# Designing a minibinder for an arginine-rich site

How can a small protein cover a surface that mixes positive charge with exposed hydrophobic groups? On this MGMT family protein from Alteromonas, arginines lie alongside leucine and phenylalanine, and burying them means replacing their contacts with water. Every structure and outcome here is computed, and nothing is measured.

Target: MPKKPACEQMLQVLKLVPVGRVVSYGQLADLAGLPGRARLAGRCLLQCEETVPWHRVVRSDGRLAFSAGFAQFTEQRILLTDEGISVINGRVKMREVVWKPDLYTLLVELSG

Starting binder: QSAEERFIEAFRRMLEYALRKFRETGDKEEADKRLDDIYYIGINGAYKSPFFSQLMDMLEAVEEIIEAAQ

The site spans target helices (R39, R43, L46, Q47, Q72) and loops (R59, A65, F66, S67, F70). Each step is compared with the baseline, the best design so far.

## 1. I43W, M56G

What if binder helix 2 takes I43W and helix 3 takes M56G?

Prediction: The modelled interaction gets much weaker. I43 ordinarily rests on target L46 and F66, and M56 on target R43; the variant has no reliable pose. Tryptophan may crowd the patch, while glycine removes packing and can loosen a helix.

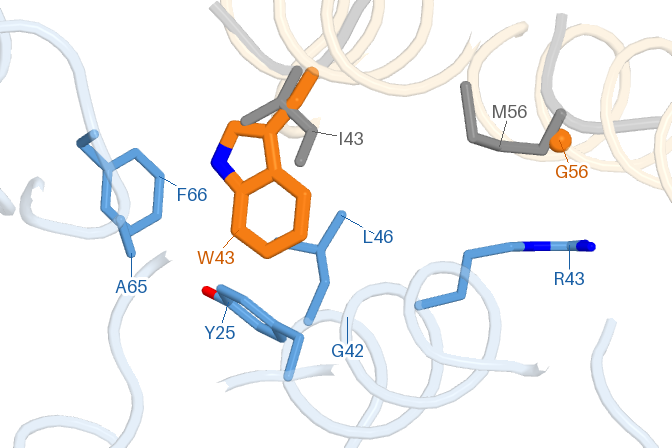
I43W and M56G near target R43, L46 and F66, with old side chains gray, new ones orange and target residues blue. The close-ups each come from a single predicted structure, whose polar contacts are dashed; the discussion ignores those that don't recur across predictions.

## 2. Y40V

What does Y40V do in helix 2?

Prediction: The swap is predicted to be damaging. Tyrosine lies against target R59 and A65, whereas valine yields no dependable pose, perhaps being too short to reach this loop.

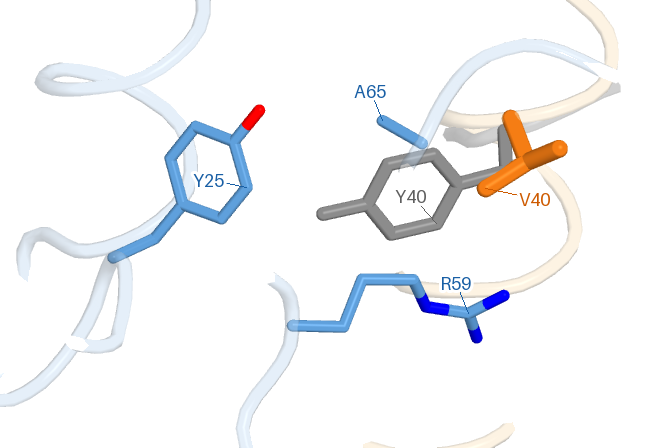
Y40V beside target R59 and A65.

## 3. Y47E

How does Y47E fare in the loop after helix 2?

Prediction: The predicted effect is negative. Y47 touches target L46 and F66 and hydrogen-bonds to Q72. Glutamate leaves the placement uncertain, plausibly because a charge suits hydrophobic neighbours poorly.

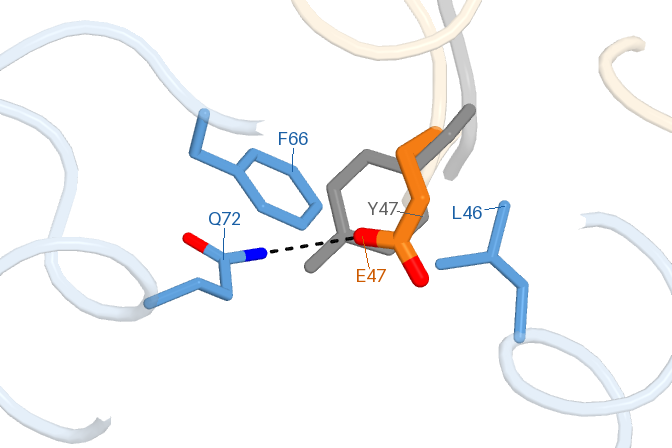
Y47E with target L46, F66 and Q72.

## 4. D32F

What follows from D32F in helix 2?

Prediction: It is predicted to be neutral. A salt bridge to target R39 gives way to packing on G36 and R39. Binder E63 gains a bridge to target R37, which may offset this loss and those of hydrogen bonds from binder Y39 and Y47.

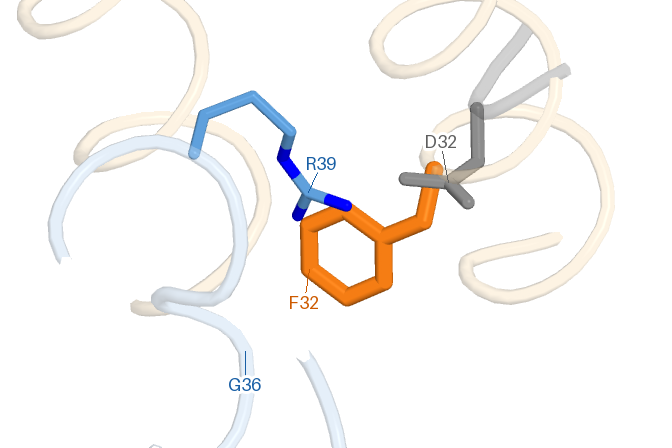
D32F next to target G36 and R39.

## 5. K48R

And K48R, in the binder's loop?

Prediction: This swap is predicted to be tolerated, with little change. Both side chains are positive and only graze target Q72, so the baseline stays.

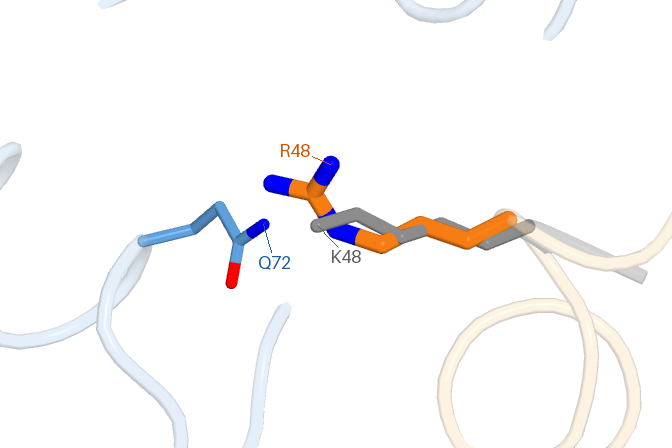
K48R near target Q72.

## 6. Y39D, E60W

What happens with Y39D in helix 2 and E60W in helix 3?

Prediction: The pair is predicted to be severely deleterious. Binder Y39 leans on target R39 and hydrogen-bonds to the R43 backbone, while E60 pairs with R43's charge. No clear pose remains; lost reach or lost charge could be responsible.

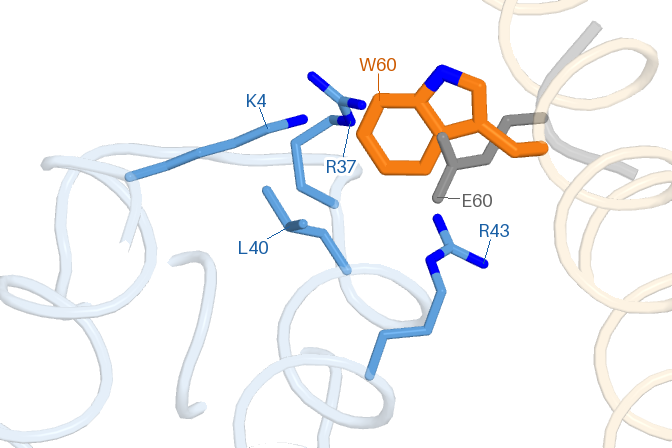
E60W among target K4, R37 and R43.

## 7. N44E

Where does N44E, in helix 2, lead?

Prediction: The swap is predicted to be beneficial and enters the baseline. Like asparagine, glutamate hydrogen-bonds to target S67's side chain and backbone and touches F70, though the A65 backbone bond goes. Binder S53 gains a hydrogen bond to target Q47. A negative charge may suit the nearby target R59.

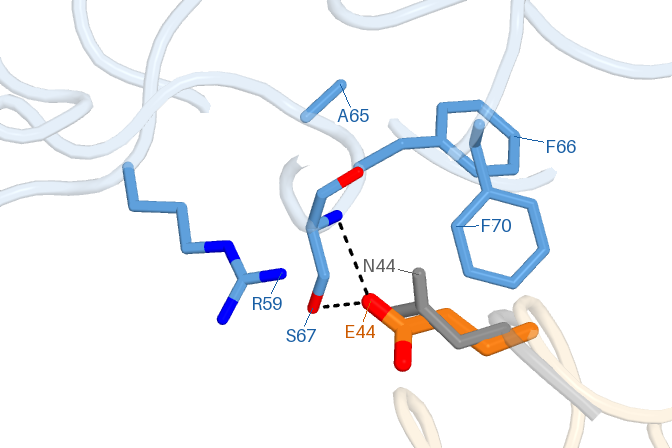
N44E with target R59, S67 and F70.

## 8. E4D, A10R, Y39Q, Y40Q

What about E4D and A10R in helix 1, with Y39Q and Y40Q in helix 2?

Prediction: The modelled interaction gets much stronger, and all four swaps carry forward. Neither helix 1 position makes a lasting target contact. Binder Q39 keeps its packing and backbone bond with target R39 but loses the bond to R43's backbone. Q40 trades packing on target R59 for a hydrogen bond to the A65 backbone. Slim, polar glutamines may fit better than rings, although no swap is isolated.

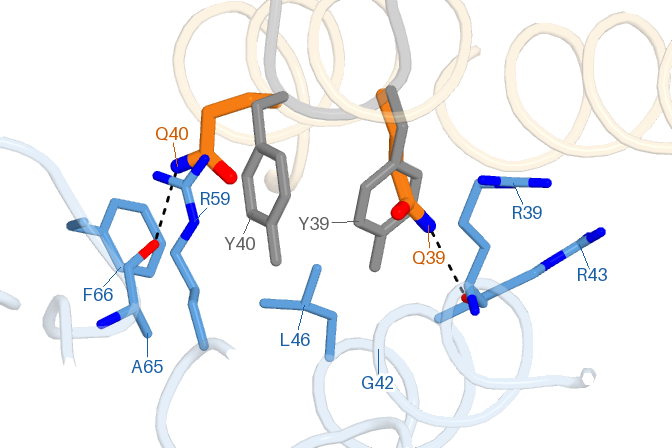
Y39Q and Y40Q facing target R39, R43, R59 and A65.

## 9. D32M, Q39M, Q40R, I43R

How does helix 2 respond to D32M, Q39M, Q40R and I43R?

Prediction: The predicted effect is strongly negative. In the baseline, binder D32 and Q39 hold target R39, Q40 bonds to A65, and I43 covers L46 and F66. The variant cannot be placed confidently, possibly because its new arginines face an already positive surface.

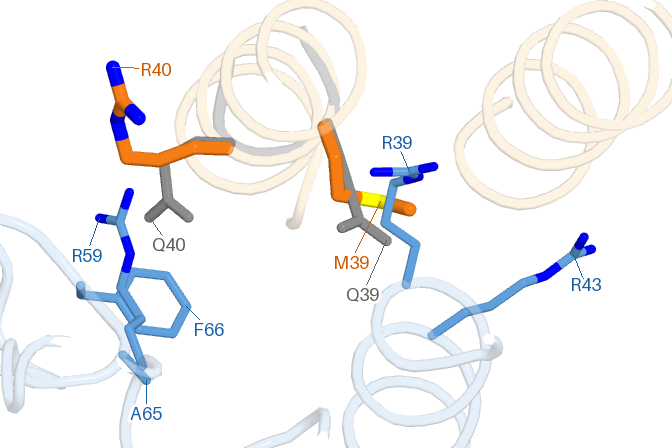
Q40R and Q39M, overlaid on the earlier pose, near target R39, R59 and A65.

## 10. F52H

What does F52H change in helix 3?

Prediction: It is predicted to be deleterious. Phenylalanine contacts target L46 and Q47; histidine keeps only L46. Binder Y47 also loses L46, despite gains elsewhere, suggesting that the more polar ring unsettles this hydrophobic cluster.

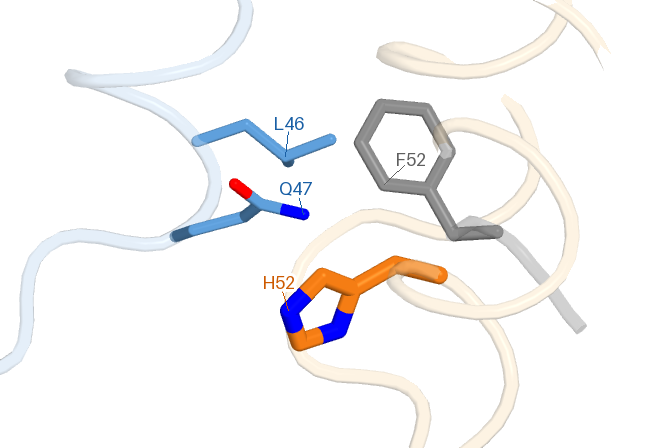
F52H against target L46 and Q47.

## 11. D36R, D57S

What comes of D36R in helix 2 with D57S in helix 3?

Prediction: Modelled binding weakens sharply. The aspartates form salt bridges with target R39 and R43, respectively, and no trustworthy pose survives their replacement. Reversing a charge beside target R39 probably adds repulsion.

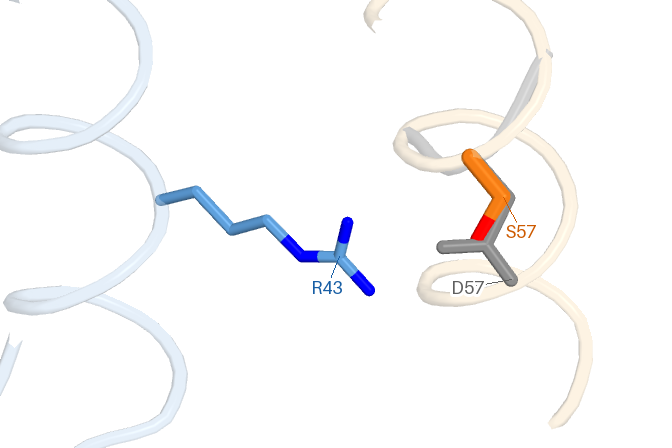
D57S, overlaid on the earlier pose, beside target R43.

## 12. L35M, E44Q, Y47F, L59S

How do L35M, E44Q, Y47F and L59S, spread from helix 2 to helix 3, work together?

Prediction: They are predicted to be highly damaging. Binder L35 ordinarily rests on target R39, which L59 just brushes. E44Q removes the charge beside target S67, and Y47F the hydroxyl that can bond to Q72. With no convincing pose, the blame cannot be divided.

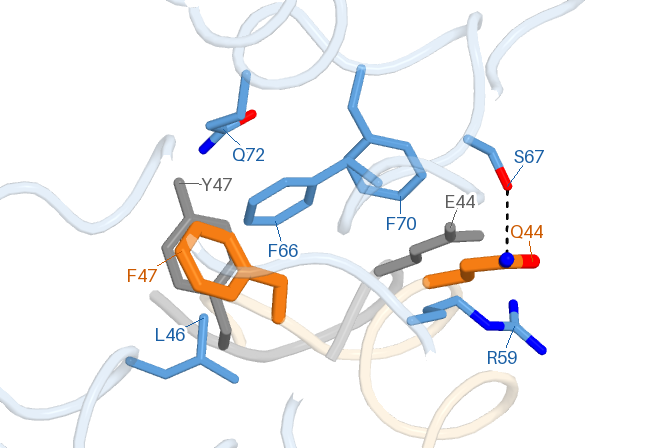
E44Q and Y47F with target L46, F66, S67 and Q72.

## 13. E44N, S53K

What if E44N in helix 2 accompanies S53K in helix 3?

Prediction: The modelled interaction becomes far weaker. Asparagine keeps target S67's side chain and F70 but loses the S67 backbone and F66. Lysine exchanges serine's bond to target Q47 for contact with target M1. Step 7 makes the loss of glutamate a likely contributor.

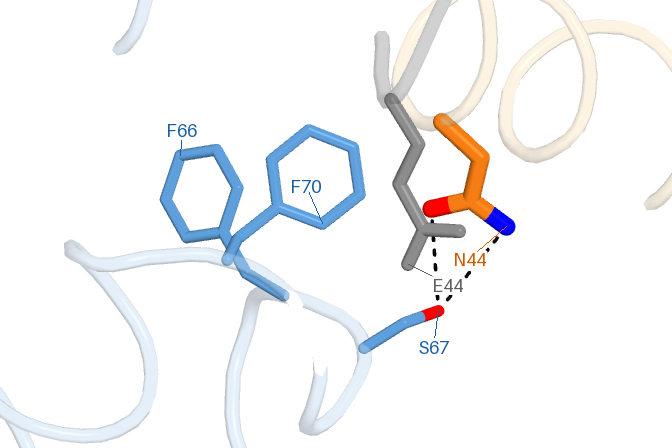
E44N beside target F66, S67 and F70.

## 14. E44S, F52L

And E44S in helix 2 with F52L in helix 3?

Prediction: A large negative effect is predicted, and the pose is unresolved. The smaller side chains may fall short of the target residues their predecessors reach: F66, S67 and F70 for E44, and L46 and Q47 for F52.

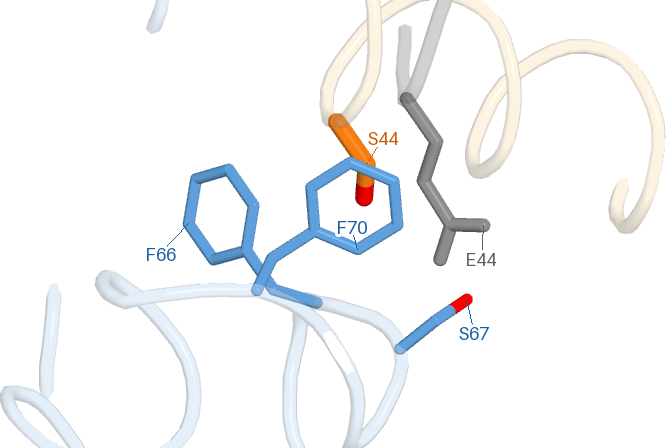
E44S facing target F66, S67 and F70.

## 15. K48G, S53K

What results from K48G in the loop with S53K in helix 3?

Prediction: The pair is predicted to be advantageous and joins the baseline. Glycine gives up a glancing contact with target Q72, and lysine only skims target Q47, where serine makes a hydrogen bond. Binder Q39 gains a hydrogen bond to target R43, while D57 loses its bridge there and Y47 its bond to Q72. Similar gains appear in step 13, so contacts alone do not explain the improvement.

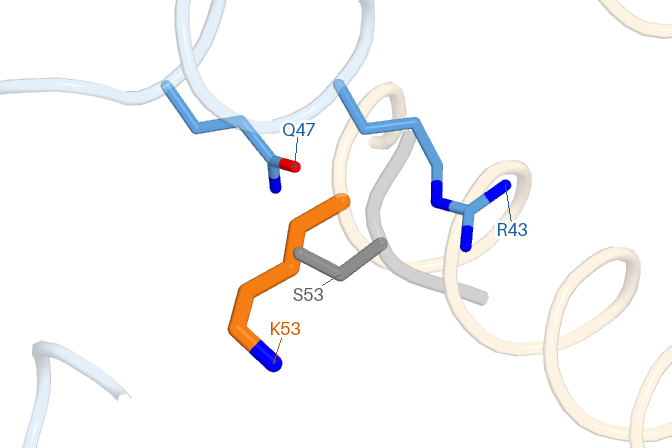
S53K near target R43 and Q47.

## 16. Y17D, D27S

What is the effect of Y17D in helix 1 with D27S in a loop?

Prediction: The pair is predicted to be neutral and is not kept. Neither position steadily touches the target, before or after.

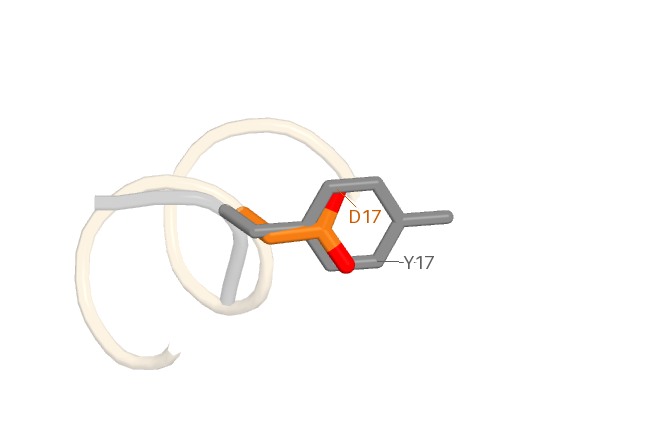
Y17D, with no target residue close enough to draw.

## What the target wants

The best design comes from step 15 and carries E4D, A10R, Y39Q, Y40Q, N44E, K48G and S53K. Its interface is modelled confidently, and its predicted binding is far better than the starting binder's.

Final binder: QSADERFIERFRRMLEYALRKFRETGDKEEADKRLDDIQQIGIEGAYGSPFFKQLMDMLEAVEEIIEAAQ

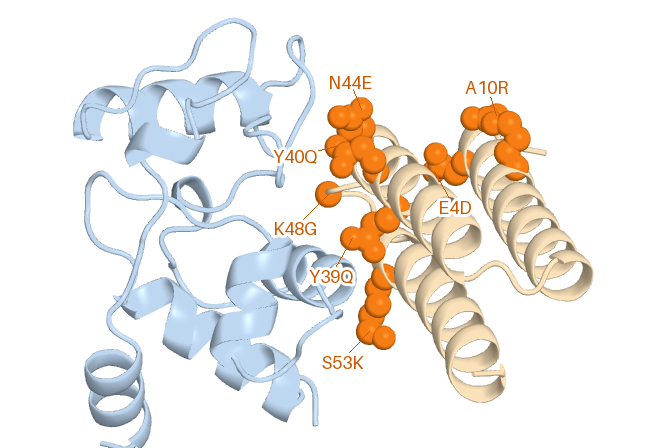
The final complex, with the target pale blue, the binder pale orange and changed side chains as orange spheres.

The predictions favor acidic side chains facing the target's positive charges. In the final model, binder D32, D36 and E63 pair with target R39, E63 also with R43, and E60 with K4, though position 32 tolerates phenylalanine. Glutamate is the favored residue at binder position 44, where it bonds to target S67 and now bridges to R59.

They also favor hydrophobic cover for target L46 and F66, supplied by binder I43, Y47 and F52, with L35 and M56 lying along target R39 and R43. Glutamines at binder positions 39 and 40, favored as part of a group of swaps, offer hydrogen bonds to the target's backbone.

The predictions argue against valine at binder position 40, a charge at 47 and histidine at 52. With less certainty, since the swaps come in combinations, they discourage bulk at 43 and new arginines on the binding face of helix 2.